# Editing a nanobody against a Legionella HIT family hydrolase

The target was a diadenosine tetraphosphate (Ap4A) hydrolase-like HIT family hydrolase from Legionella.

Target sequence: MSFIVDPRIVSTCIELGDWSLSRVFLKNNADYPWLILVPRVDNIQDLDQLPQELQHTLMDEISRLSTLVRDYFTPDKINVATLGNIVSQLHVHVVARFTNDRLWPHGIWQDVQPSPSREENTRQTLVEELRIRINSFIVPENQV

Starting nanobody, numbered sequentially rather than by an antibody scheme: EVQLVESGGGLVQAGGSLRLSCVASGIDISTNRMAWYRQPPGNERDWVATIARLFTQYADSVKGRFTVSRDNAKNTLYLQMNSLEPEDTATYYCWDKKNNIWGQGTLVTVSS

Structure prediction before any mutation:
């Protein structure tokens, strides 16, 4: 049986690829560079429910995704959060923030505005470039 | 030497359109976070638009009327300005965040 991502994530995101623990997604929202990690572990809602080894792996993947987001988007800040009040399956948001973005300095989680779509050619190119980077993993020699 | 040079400013009637260009030399801007700012006469410099890779943002006052883009082959940043209003009168500057470099500016005057 393959791991199943909640349909509400699948319907609002584009799948970019799998890392050792997490599936990586791009949220369909033109206002923010918004990525999501879904750890591929069944029946987990919150971080403390992951086995400790996988908590460390998830933090490594959060850090890696944050570096990718920083290098690609050059944001002023990166926001990392897990909430789960609507979709209870464990997923971690990694969002590039800009001081001029609409909700600065507040979190984006309370935004009730409809998510604007990206222009189709822009979306296709963005997804292609992110997929290349997600799947072109570079392993640092000295990491433990 | 690293330079940003804006062009395309001029006098236009309200409701008109202009396209500004910012040509970069000495750097490759294709992956840089770039922005347009404007300074109305006698006022402070205001943020207009940002482009970071394919991500774009706009000030509320220009959203829907202005479009930032770039042509990597020409190493050029653009600002397409439509439905211009007298309040858009300003000197427009491009900015490269990575190198913290500004162009010299191009004047846009929108007459009523």
């Amino acid at each position: 049986m393959s791991f199943i991502v909640d349909p509400r994530i699948v319907s609002t995101c584009i799948e970019l690829g799998d890392w050792s623990l997490s599936r990586v997604f791009l949220k369909n929202n033109a206002d923010y560079p918004w990525l999501i990690l879904v750890p591929r572990v069944d029946n987990i809602q919150d971080l403390d429910q992951l086995p400790q080894e996988l908590q460390h792996t998830l933090m490594d993947e959060i850090s890696r995704l944050s570096t990718l987001v920083r290098d690609y988007f050059t944001p002023d800040k990166i926001n990392v959060a897990t909430l789960g009040n609507i979709v209870s399956q464990l997923h971690v948001h990694v969002v590039a923030r800009f001081t001029n973005d609409r909700l600065w300095p507040h979190g984006i989680w309370q935004d009730v505005q409809p998510s604007p779509s990206r222009e189709e050619n822009t979306r296709q190119t963005l997804v292609e470039e992110l997929r290349i980077r997600i799947n072109s993993f570079i392993v640092p020699e000295n990491q433990v | 030497e690293v330079q940003l040079v804006e062009s395309g400013g001029g006098l236009v009637q309200a409701g008109g359109s202009l396209r500004l260009s910012c040509v970069a030399s000495g750097i490759d801007i294709s992956t840089n976070r770039m922005a347009w700012y404007r300074q109305p006469p006698g006022n402070e410099r205001d943020w207009v638009a940002t482009i970071a890779r394919l991500f774009t943002q706009y000030a509320d006052s220009v959203k829907g009327r202005f479009t930032v883009s770039r042509d990597n082959a020409k190493n050029t940043l653009y600002l397409q300005m439509n439905s211009l209003e007298p309040e858009d009168t300003a000197t427009y500057y491009c900015w490269d965040k990575k190198n913290n470099i500004w162009g010299q500016g191009t004047l846009v005057t929108v007459s009523s």

All structures and binding outcomes here came from computation, not from experiment.

## Round 1: R33F

The R33F variant was predicted to bind far less tightly than the parent, the best design so far, which here was the starting nanobody. In CDR1, the binder's R33 had formed a salt bridge with target D76, hydrogen-bonded to the backbone of T74, and rested against T74 and F98. The variant could not be placed reliably on the target. Phenylalanine offers neither charge nor a side-chain hydrogen bond, which may explain the loss.

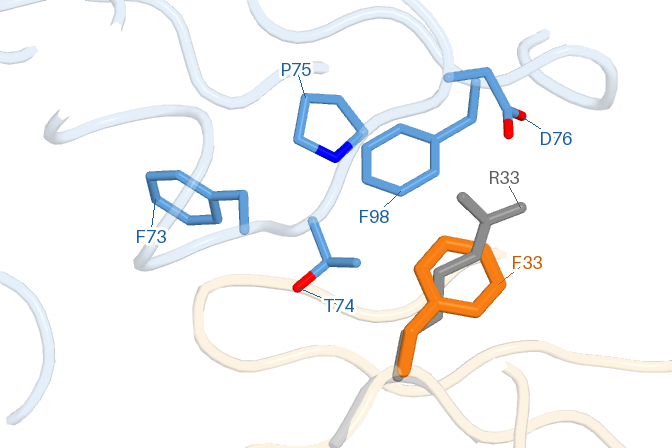
R33F overlaid on the parent's pose near target T74, D76 and F98, with the old side chain gray, the new one orange and target residues blue. These views use one predicted model apiece and draw its polar contacts as dashes; a bond that most other predictions lack is treated as absent in the text.

## Round 2: A52H+F55I

For A52H+F55I, predicted affinity fell sharply relative to the parent. Both positions lie in CDR2, where A52 had touched target F98 and F55 had nestled among target D31, Y32, P33, F73 and F98. No dependable model of the complex emerged. Added bulk at 52 or loss of the ring at 55 could have been responsible, and this round could not separate them.

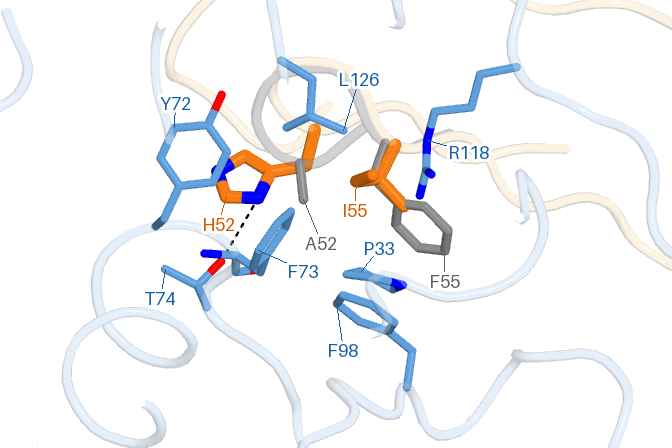
A52H+F55I with target P33, Y72, F73 and F98.

## Round 3: R53S

With R53S in the binder, modelled binding went down steeply. R53, in CDR2, had lain against target Y72, close to the like charge of target R133. Removing that charge might have seemed helpful, but the variant's placement became uncertain. Serine may have been too small to preserve the contact with Y72.

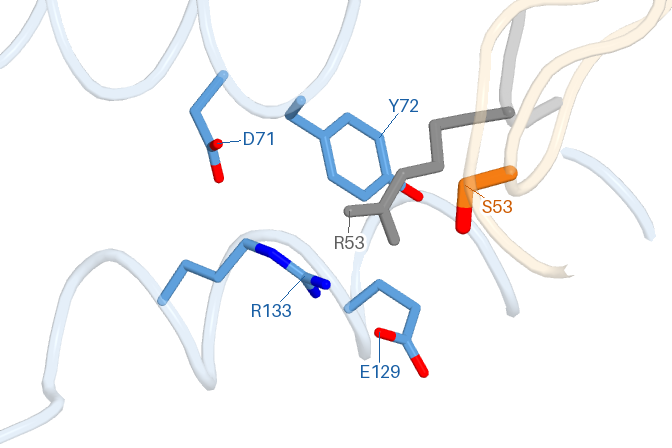
R53S with target D71, Y72, E129 and R133.

## Round 4: L54A

With L54A, the binder was expected to bind more tightly, and this variant became the parent. The CDR2 leucine had leaned on the target helix at T125 and L126. Alanine kept those contacts, and its backbone gained a hydrogen bond to target Y72.

Elsewhere, binder R53 formed a salt bridge with target D71, binder Q57 hydrogen-bonded to the backbone of target D31, and framework K63 made a salt bridge with that same aspartate. The smaller side chain probably let the loop settle into a better fit.

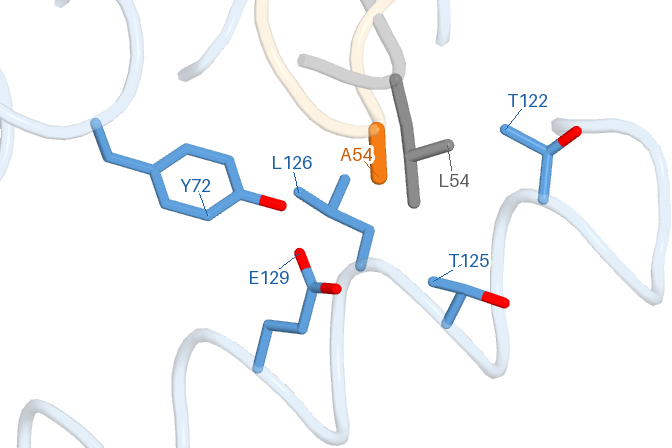
L54A with target Y72, T125 and L126.

## Round 5: A52F

Placed in the new parent, A52F shifted predicted binding unfavorably, by a large margin. A52 now touched target F73, and phenylalanine spread across Y72, F73 and T74. However, binder R53 lost its salt bridge to target D71 and its hydrogen bond to the Y72 backbone, while binder R33 lost its close fit against target T74. The ring seemed to gain surface by displacing its neighbors, suggesting little spare room at 52.

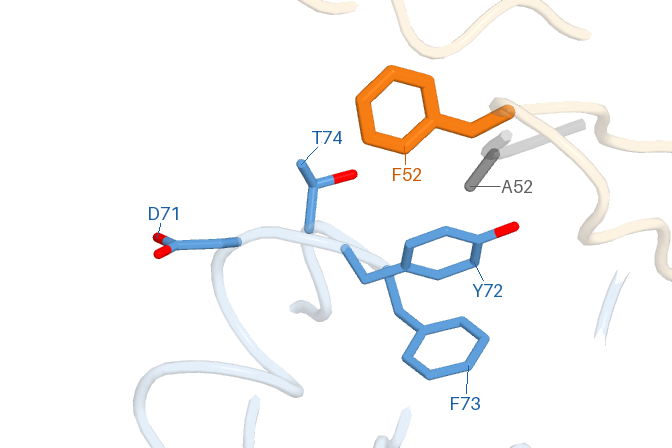
A52F with target D71, Y72, F73 and T74.

## Round 6: R53N

The R53N variant was predicted to bind about as tightly as the parent and was not carried forward. Asparagine kept the contact with target Y72 and the hydrogen bond to its backbone. It gave up the salt bridge to target D71 but also removed the like charge near R133, changes that may have offset each other. Binder F55, Q57 and K97 lost nonpolar contacts with target D31, D101 and T74, respectively.

Holding Y72 may therefore matter more than charge here, although the serine of round 3 had been tested in a different parent.

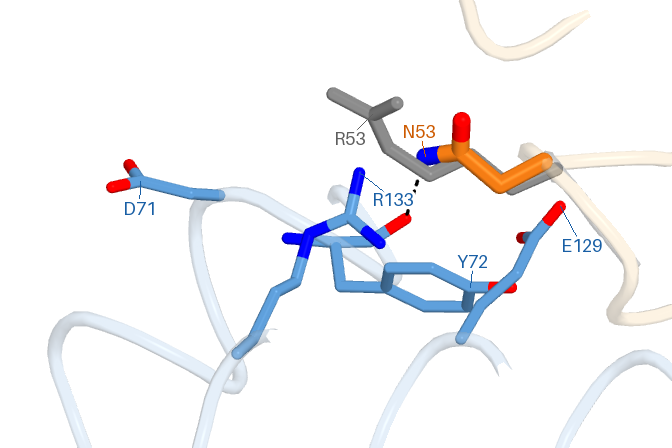
R53N with target D71, Y72 and R133.

## Round 7: T31N+Q57M

For T31N+Q57M, computed affinity rose, and both edits passed into the new parent. Binder position 31, in CDR1, made no lasting target contact with either side chain. In CDR2, Q57 had touched target D101 and hydrogen-bonded to the backbone of target D31. Methionine gave up that bond but lay along target F98, N100 and D101.

A flexible, nonpolar chain plausibly suited the surface beside F98. Neither edit was tested alone, however, so the gain belonged to the pair.

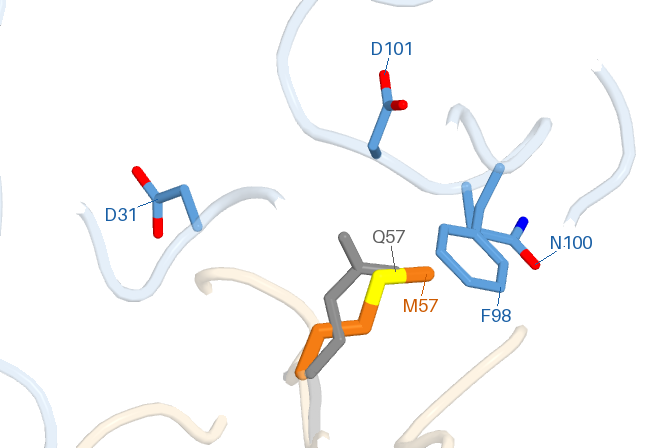
Q57M with target D31, F98, N100 and D101.

## Round 8: F55Y+M57F

When F55Y+M57F was introduced, predicted binding dropped a long way. Tyrosine at 55 still touched target Y32, P33 and F73, but traded D31 and F98 for A30, R118 and L126. Phenylalanine at 57 kept target F98 and D101 but lost N100.

The rest of CDR2 shifted too: A52 moved from target F73 to F98, R53 met F73 but lost its salt bridge to D71, and A54 lost its backbone hydrogen bond to Y72. The bulkier pair appeared to unseat the loop, though neither edit could be blamed alone.

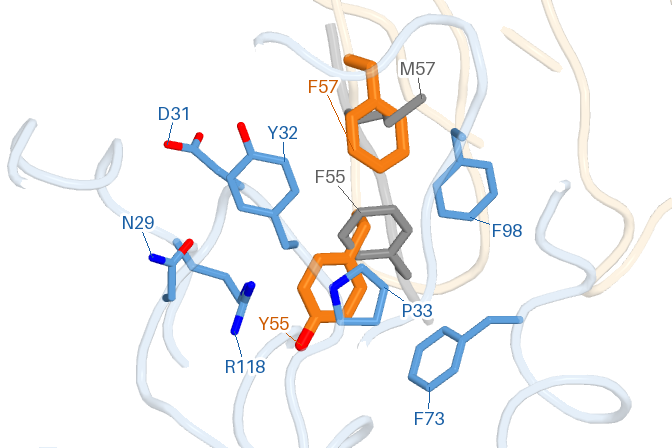
F55Y+M57F with target D31, Y32, P33, F73, F98 and R118.

## Round 9: T56I

With T56I, the binder was expected to bind about as tightly as before, so the parent stayed. T56, in CDR2, only grazed target A30, and isoleucine brushed both A30 and T122. Binder R53 lost its hydrogen bond to the target Y72 backbone. Position 56 seemed too peripheral for a more hydrophobic side chain to help.

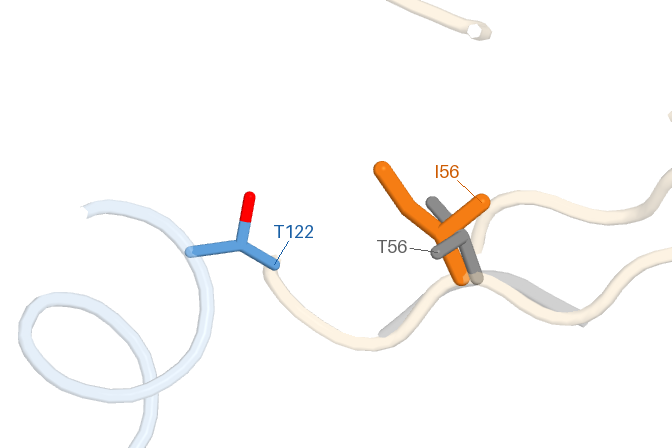
T56I with target T122.

## Round 10: R33I

R33I, placed in the parent, shifted modelled binding strongly for the worse. The variant had no well-defined position on the target. Isoleucine is short, branched and nonpolar, so it could reproduce neither the arginine's salt bridge to target D76 nor its hydrogen bond to the T74 backbone. As with phenylalanine, hydrophobic surface apparently did not compensate.

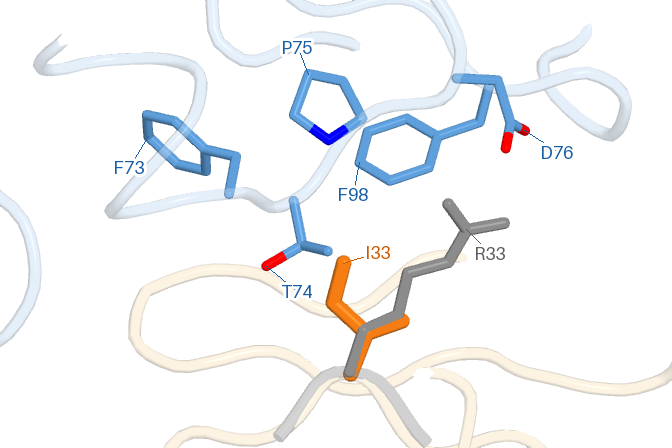
R33I overlaid on the parent's pose near target T74, D76 and F98.

## Round 11: F55I

The F55I variant was predicted to bind much less tightly than the parent. Isoleucine retained target P33 and F98 but no longer reached D31, Y32 or F73. Binder R33 and A52 also lost close contacts with target T74 and F73, respectively, and binder R53 lost its salt bridge to D71.

The flat ring probably filled this largely aromatic pocket and steadied the surrounding interface. Unlike round 2, this round isolated the edit, albeit in a later parent.

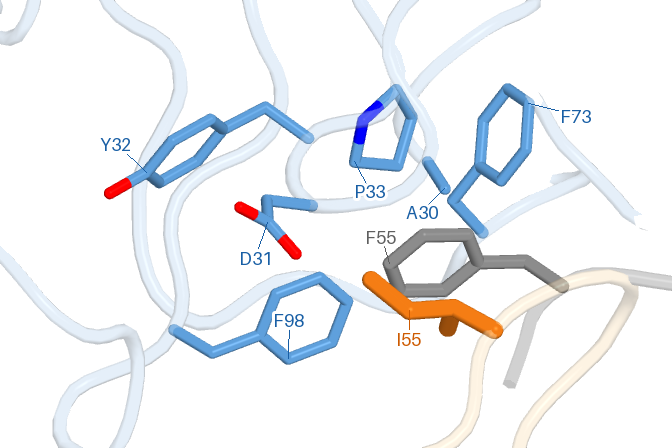
F55I with target D31, Y32, P33, F73 and F98.

## Round 12: R33K

For R33K, predicted affinity fell far below the parent's. Lysine kept the positive charge, yet the complex could not be modelled with confidence. Charge alone was evidently insufficient. Arginine's longer reach and flat guanidinium group, with its several hydrogen-bond donors, may be what let it engage target D76 and the T74 backbone together while resting against F98.

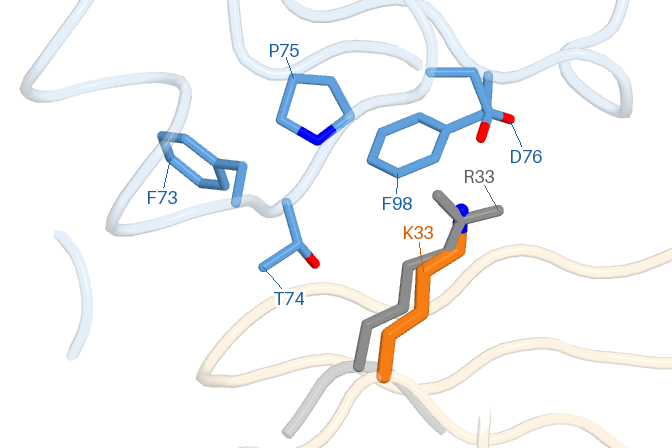
R33K with target T74, D76 and F98.

## Round 13: R33M+M57N

With R33M+M57N in the binder, computed binding went down sharply. No trustworthy arrangement on the target was found. Methionine at 33 lacked the polar tip that had engaged target T74 and D76, while asparagine at 57 was shorter and more polar than the side chain that had covered target F98, N100 and D101. Earlier rounds made the loss of arginine a likely cause, but the effect of M57N remained unknown.

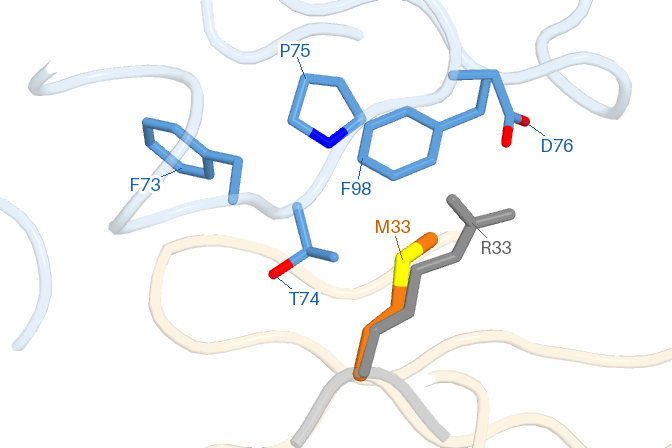
R33M overlaid on the parent's pose near target T74, D76 and F98.

## Round 14: F55L

With F55L, the binder was expected to bind less tightly. Like isoleucine, leucine touched only target P33 and F98. Binder A52 lost target F73, and binder R53 lost both its salt bridge to D71 and its hydrogen bond to the Y72 backbone. The predicted penalty was milder than for isoleucine, a difference the contacts did not clearly explain. Neither aliphatic side chain replaced the ring.

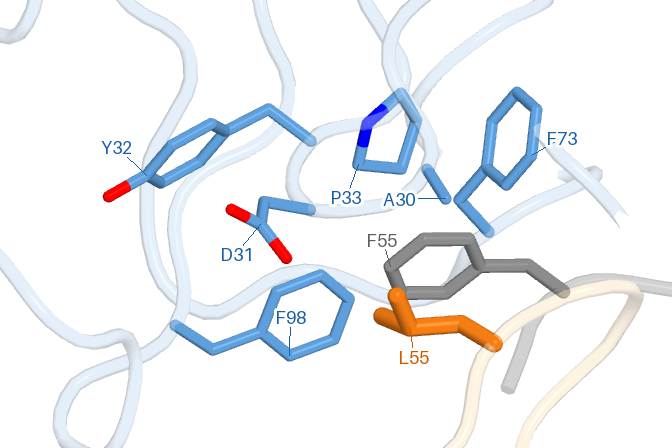
F55L with target D31, Y32, P33, F73 and F98.

## Round 15: R33N+K98E

Added to the parent, R33N+K98E moved predicted binding far in the unfavorable direction. Asparagine at 33 hydrogen-bonded to target T74, including its backbone, but lost the D76 salt bridge and the snug contacts with target T74 and F98. In CDR3, binder K98 had made no persistent contact, whereas the glutamate touched and hydrogen-bonded to target T74.

Binder K97 lost its own contact with T74, and R53 lost its polar links to target D71 and Y72. The new hydrogen bonds apparently could not repay these losses, although the edits' separate effects were unresolved.

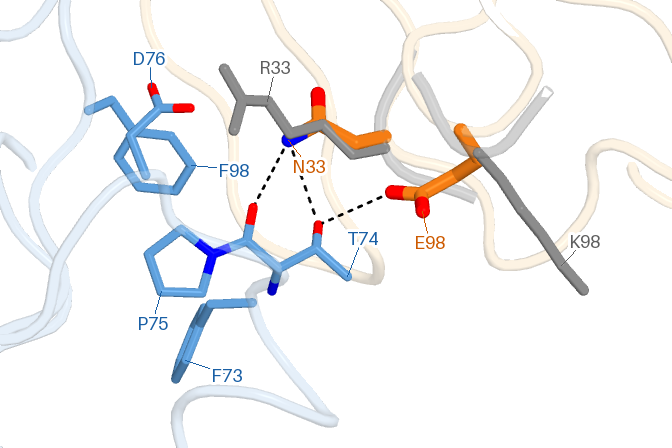
R33N+K98E with target T74, D76 and F98.

## What the target wants from a binder

The best design came from round 7 and carried T31N+L54A+Q57M. It was predicted to bind far more tightly than the starting nanobody, with a confidently modelled interface.

Final sequence: EVQLVESGGGLVQAGGSLRLSCVASGIDISNNRMAWYRQPPGNERDWVATIARAFTMYADSVKGRFTVSRDNAKNTLYLQMNSLEPEDTATYYCWDKKNNIWGQGTLVTVSS

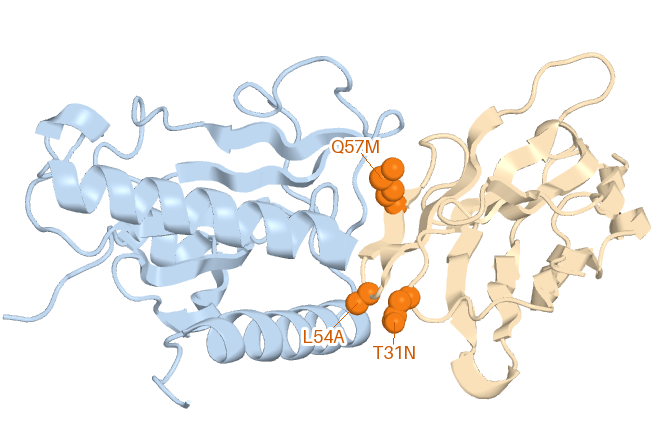
The final complex, with the target pale blue, the binder pale orange and side chains that differ from the start shown as orange spheres.

The predictions favored two binder anchors: arginine at 33, engaging target T74, D76 and F98, and phenylalanine at 55, seated among target D31, Y32, P33, F73 and F98. Around them, they favored alanine at 52 beside target F73 and at 54 against T125 and L126. Position 53 accepted arginine or asparagine, both of which held target Y72. Methionine at 57, along target F98, N100 and D101, was favored in combination with T31N, while isoleucine at 56 offered no advantage.

Binder K97 and K63 supplied salt bridges to target D76 and D31, respectively, and framework W47 touched target N100, but none was tested by editing.

The predictions argued against replacing R33, even with lysine, and against aliphatic residues at 55, bulk at 52, serine at 53 and the F55Y+M57F pair. Overall, they favored keeping both anchors intact and CDR2 compact enough to settle against the target.